# Minibinder variants against a phage major tail protein

The target was the phage major tail protein, TP901-1 family, from Clostridia.

Target sequence: MTIRKRQIQANYLKVNDKYELLGTGFTELNENPGAQSASKRYINQSSAIQSVTGYEWNTSFNADQILSEAAIEHIKSVGEMQKTGVDTEAEYIIVDLDKPAETTGFRARKLKVAIAVEAFEATEGELGMTGSFLGISDPIEGTFDTNEKTFKEGFKLKA

Starting binder sequence: GNYDYRYEDLPENLKRMFKEKEFRDLVEKYIDNNNQFLSAFESLAKKKGFPVKVADFGDLGKFLMAQREQQ

Every structure and binding effect described here was predicted by computer, and none was measured.

## Helix 4 and the middle of helix 3

The first candidate changed R to W at position 68 of the binder and was predicted to bind far worse than the starting design, which served as the parent sequence. R68, in helix 4, had only grazed target R4 and K5. With W68, the binder could no longer be placed reliably on the target. A rigid indole may be harder to accommodate there than a flexible arginine, but such light contacts did not explain so large a loss.

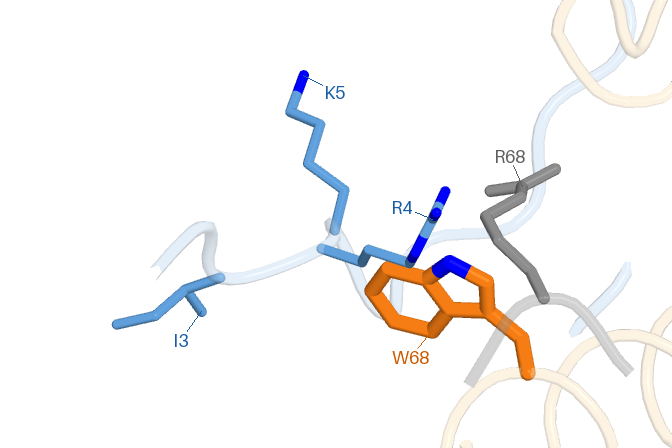
R to W at position 68, overlaid on the parent structure near target I3, R4 and K5, with the old side chain in gray, the new one in orange and target residues in blue. Only one of the repeated predictions is pictured each time, with dashes for its possible hydrogen bonds; the text goes by what most predictions agree on, which may be fewer bonds.

The next candidate combined E to W at position 42 with M to I at position 65, and predicted affinity decreased sharply. Binder E42, in helix 3, had formed a salt bridge with target K149, while M65, in helix 4, had rested against target R6 and I8. No dependable model of the new complex emerged. Tryptophan cannot supply the negative charge, and branched isoleucine lacks the reach of methionine, so either change could have been responsible. Neither was kept.

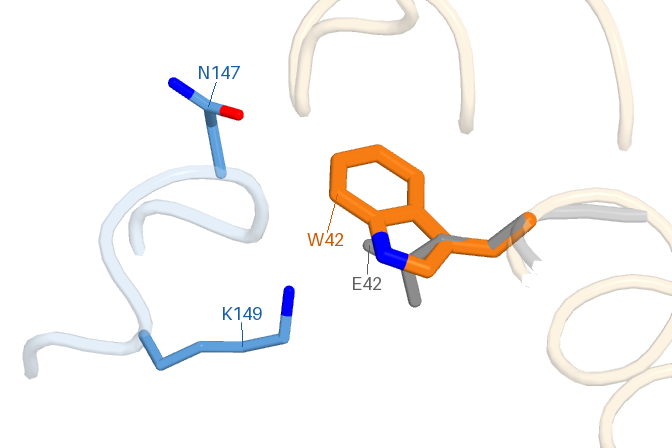
E to W at position 42, overlaid on the parent structure beside target N147 and K149.

Changing S to V at position 39 was predicted to weaken binding greatly. This helix 3 serine had sat against target G23 and hydrogen-bonded to target T24, whereas the valine variant had no clear placement. Glycine has no side chain, so a residue facing it comes close to the target backbone. Valine probably brought too much bulk to that spot, besides removing the hydroxyl. S39 stayed.

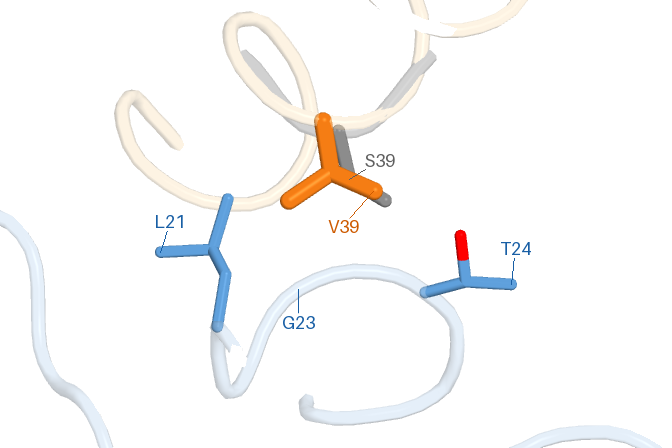
S to V at position 39, overlaid on the parent structure with target L21, G23 and T24.

## The start of helix 3

A candidate with N to H at position 35 and Q to Y at position 71 was a much poorer predicted binder and was set aside. N35, early in helix 3, had nestled against target A10, N11 and L22, hydrogen-bonding to both the backbone and the side chain of N11. Q71, the binder's last residue, had hydrogen-bonded to target R4. The new complex was too uncertain to read. A histidine ring may not reproduce the bonding geometry of a small amide, although its effect could not be separated from that of the tyrosine.

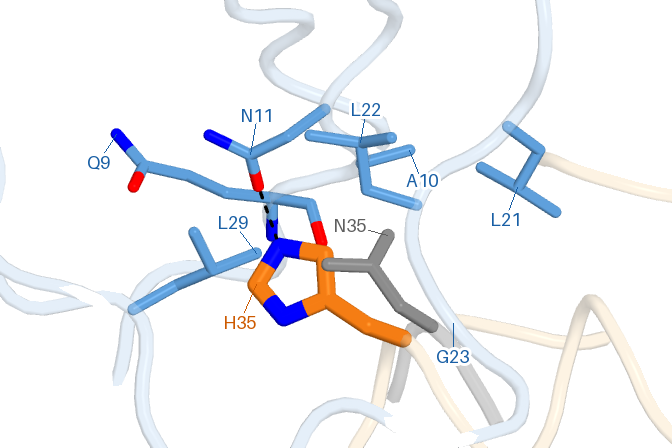
N to H at position 35, among target Q9, A10, N11, L21, L22, G23 and L29.

With N to K at position 34, predicted affinity decreased steeply, and the starting design remained the parent sequence. Binder N34 had only brushed target Q7, I8 and Q9, and the lysine variant gave no trustworthy arrangement. The loss of those slight contacts explained little. One possibility is that a charged amine was poorly suited to the nonpolar side chains of target I8 and L97 nearby.

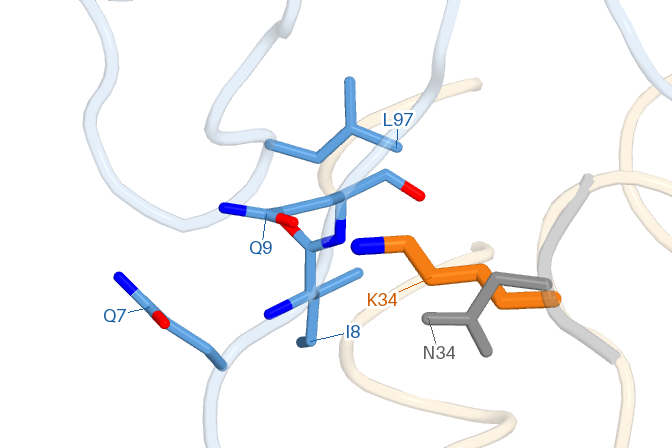
N to K at position 34, overlaid on the parent structure near target Q7, I8, Q9 and L97.

## Helix 4 opposite target T146

The change of F to Y at position 57 was predicted to strengthen binding greatly. In helix 4, F57 had leaned on target T146. Y57 kept that contact and also met target F106. Tyrosine preserves the aromatic ring and adds a hydroxyl, and its longer, more polar tip may suit a surface that mixes aromatic and polar groups. No new hydrogen bond appeared for it, so improved packing was the likelier explanation. This candidate became the parent sequence.

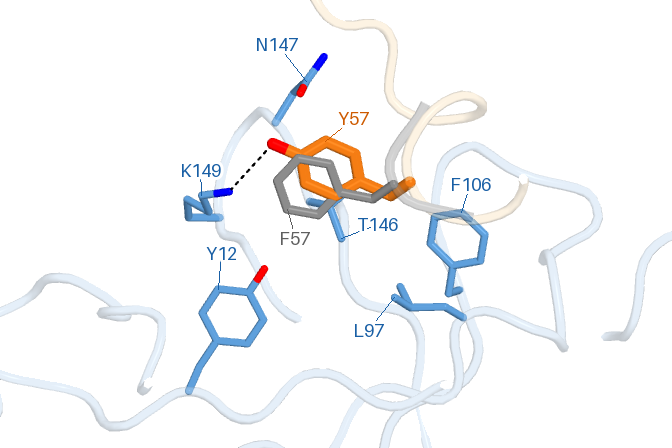
F to Y at position 57, with target Y12, L97, F106, T146, N147 and K149.

## The polar face of helix 3

On the Y57 background, N to S at position 35 gave a far poorer predicted binder. The parent's N35 still made its hydrogen bonds to target N11 while touching A10 and L22, but with serine the binder's position became uncertain. Serine is polar, yet its short side chain probably could not span the same partners as an amide, which has separate donor and acceptor groups. The change was dropped.

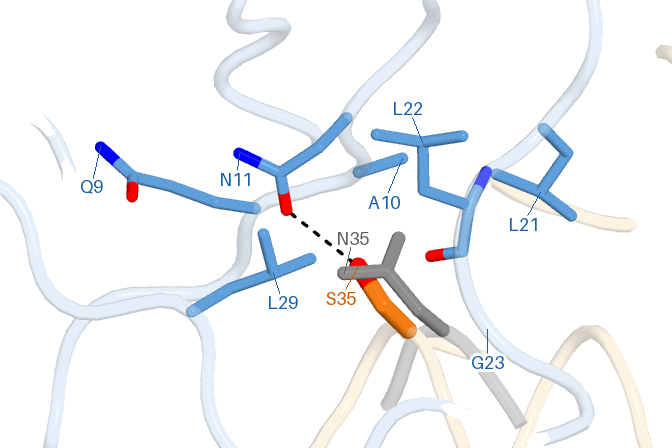
N to S at position 35, with target residues including A10, N11 and L22.

Another candidate changed N to Y at position 35 and was predicted to bind much worse. No reliable contacts could be assigned in place of the asparagine's bonds to target N11. Tyrosine was probably too large for the site, with its hydroxyl far from where the amide had been. Since both a smaller and a larger side chain had fared badly alone, the site appeared to need a precise fit, and N35 was retained.

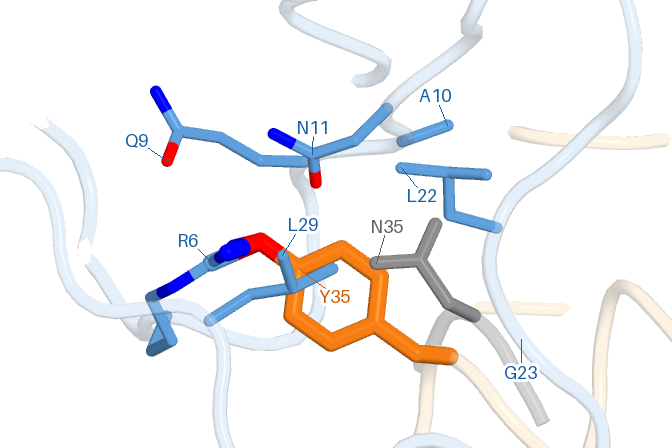
N to Y at position 35, with target residues including R6, A10, N11 and L22.

Pairing N to I at position 33 with S to Q at position 39 decreased predicted affinity by a wide margin. N33, in the loop before helix 3, had hydrogen-bonded to the backbone of target F26, and S39 in this parent lay against target G23. The variant could not be positioned with confidence. An isoleucine side chain cannot make a hydrogen bond, and glutamine may have crowded position 39, as suspected for valine. Either could account for the result, and both were discarded.

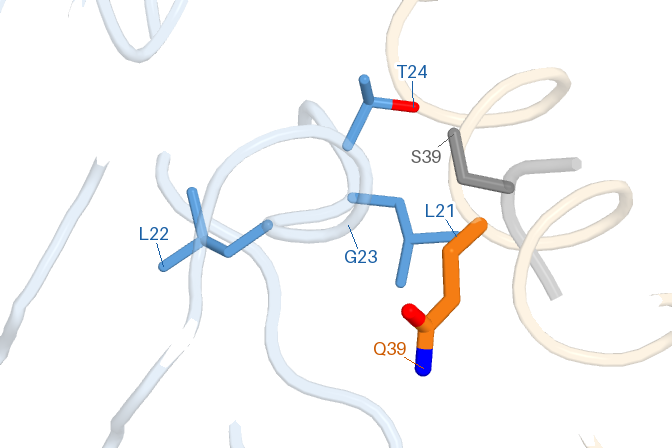
S to Q at position 39, overlaid on the parent structure beside target L21, L22, G23 and T24.

Together, N to D at position 35 and R to Y at position 68 were predicted to weaken binding severely, so the parent sequence stood. In that parent, binder R68 lay against target R6 and made a backbone hydrogen bond with it, despite their like charges. The variant yielded no credible complex. Aspartate has nearly the shape of asparagine but replaces its donor group with a charged oxygen, which could have disrupted the bonding to target N11. The tyrosine may also have contributed.

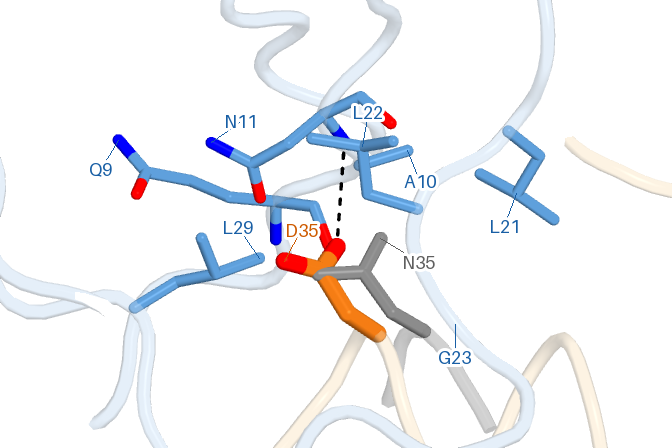
N to D at position 35, with target residues including Q9, A10, N11 and L22.

The candidate with Q to A at position 36 was predicted to bind worse. Binder Q36 had covered target G23 and hydrogen-bonded to the backbone of F26, whereas A36 touched target T24 instead. Alanine suits a helix, but its methyl group apparently could not make up for glutamine's reach and hydrogen bond. Q36 was kept.

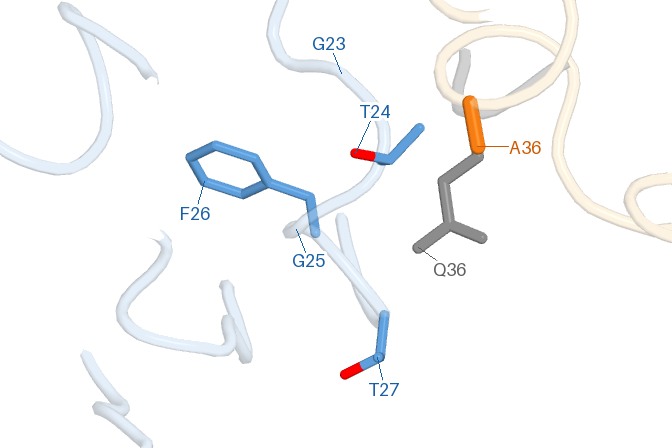
Q to A at position 36, facing target G23, T24, G25, F26 and T27.

When E to L at position 42 was combined with E to R at position 69, predicted affinity decreased greatly. Binder E42 had paired with target K149, and E69, in helix 4, had skimmed target R6. The new contacts could not be established. Leucine cannot form the salt bridge, and arginine would put a positive charge near another, so both changes plausibly worsened the charge match. Neither was tested alone or carried forward.

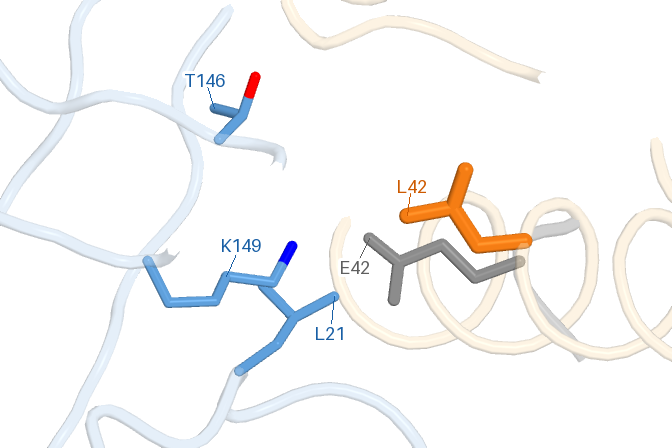
E to L at position 42, overlaid on the parent structure near target L21, T146 and K149.

## Around target L97, F106 and N147

A candidate carrying N to F at position 34 and G to Y at position 58 was a better predicted binder. In the parent, N34 hydrogen-bonded to the backbone of target Q9, and F34 exchanged that bond for nonpolar contact with target I8 and L97. In helix 4, G58 had scarcely reached target L97 and F106, while Y58 lay across D98, P100 and F106. Elsewhere, binder S39 gained a hydrogen bond to the backbone of target T24, and binder N35 lost contact with target A10. The rings probably helped by burying more surface, although their contributions could not be separated. Both joined Y57 in the parent sequence.

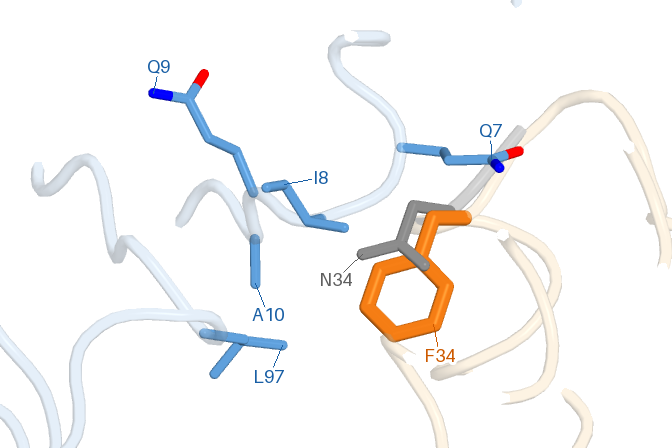
N to F at position 34, with target Q7, I8, Q9, A10 and L97.

Changing K to H at position 53 was predicted to weaken binding substantially. K53, in the loop before helix 4, had made only glancing contact with target N147, and H53 had no consistent partner. Binder N35 gained some packing against target N11. These small differences did not explain the large loss, and the lysine stayed.

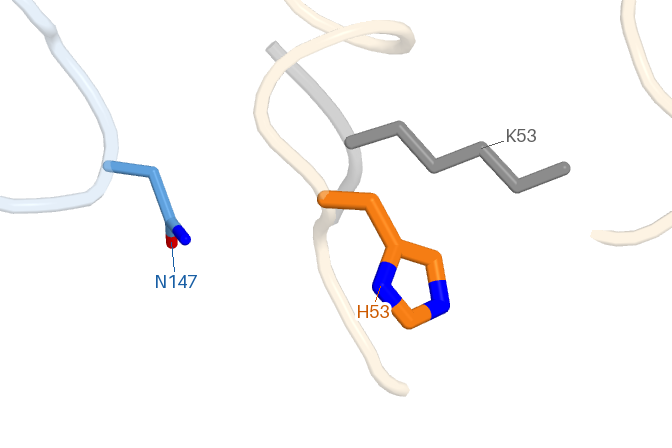
K to H at position 53, near target N147.

With V to L at position 52 and R to K at position 68, predicted affinity was essentially unchanged. L52 preserved the loop's backbone hydrogen bond to target N147, a bond that needs no particular side chain. R68 had no persistent contact in this parent, and K68 only just reached target R6. The hydrogen bond from binder S39 moved from the backbone of target T24 to its side chain. Both changes conserved the original chemistry, which may be why they were tolerated, but neither was adopted.

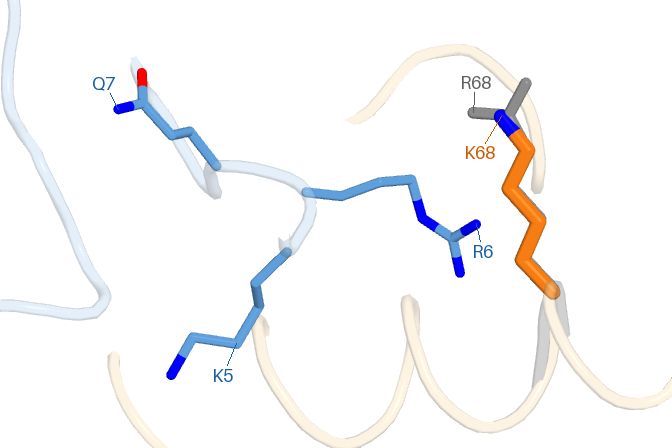
R to K at position 68, beside target K5, R6 and Q7.

Predicted affinity increased with the change of F to M at position 34. F34 had touched target I8 and L97. M34 kept the L97 contact, while binder K62, in helix 4, now settled against I8. A flexible nonpolar chain may have fitted this patch more comfortably than a rigid ring and left room for the lysine. The methionine was kept.

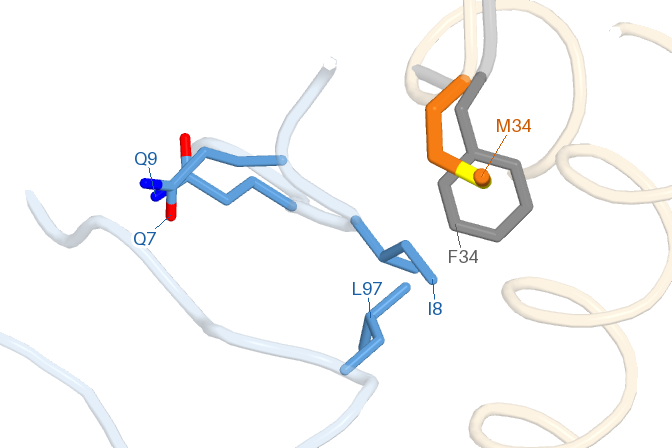
F to M at position 34, with target Q7, I8, Q9 and L97.

## The whole interface

That candidate was the best of the series. It differed from the starting design by M34, Y57 and Y58, was predicted to bind far better, and had a confidently modelled interface.

Final binder sequence: GNYDYRYEDLPENLKRMFKEKEFRDLVEKYIDNMNQFLSAFESLAKKKGFPVKVADYYDLGKFLMAQREQQ

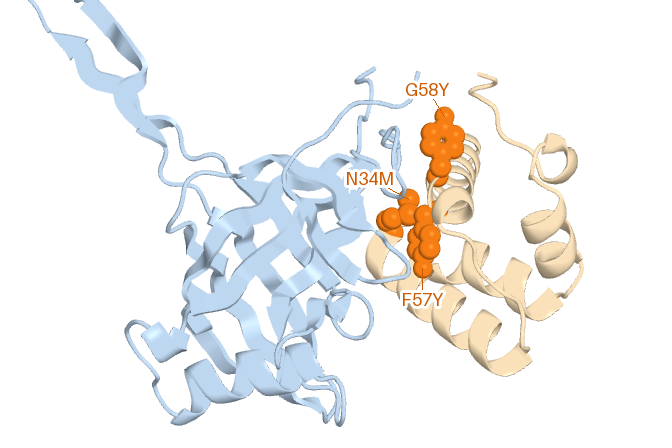
The final complex, with the target in pale blue, the binder in pale orange and the side chains that differ from the start as orange spheres.

The predictions favored a binder with closely fitted polar side chains along helix 3: asparagine at position 35 to bond with target N11, glutamine at 36 to reach the backbone of target F26, and a small serine at 39 against target G23. Binder N33, the salt-bridging E42 and the nonpolar M65 also carried contacts, though they were changed only in pairs, so their individual importance was less certain.

Beside those polar contacts, the predictions favored broader packing. Tyrosine was preferred at position 57, against target F106 and T146, and methionine at 34, against target L97. Tyrosine at 58 covered target D98, P100 and F106, although its benefit was never isolated.

The predictions argued against replacing N35, shortening Q36, enlarging S39, or placing lysine at 34, histidine at 53 or tryptophan at 68. Those last three changes showed that a position with little target contact was not necessarily free to vary.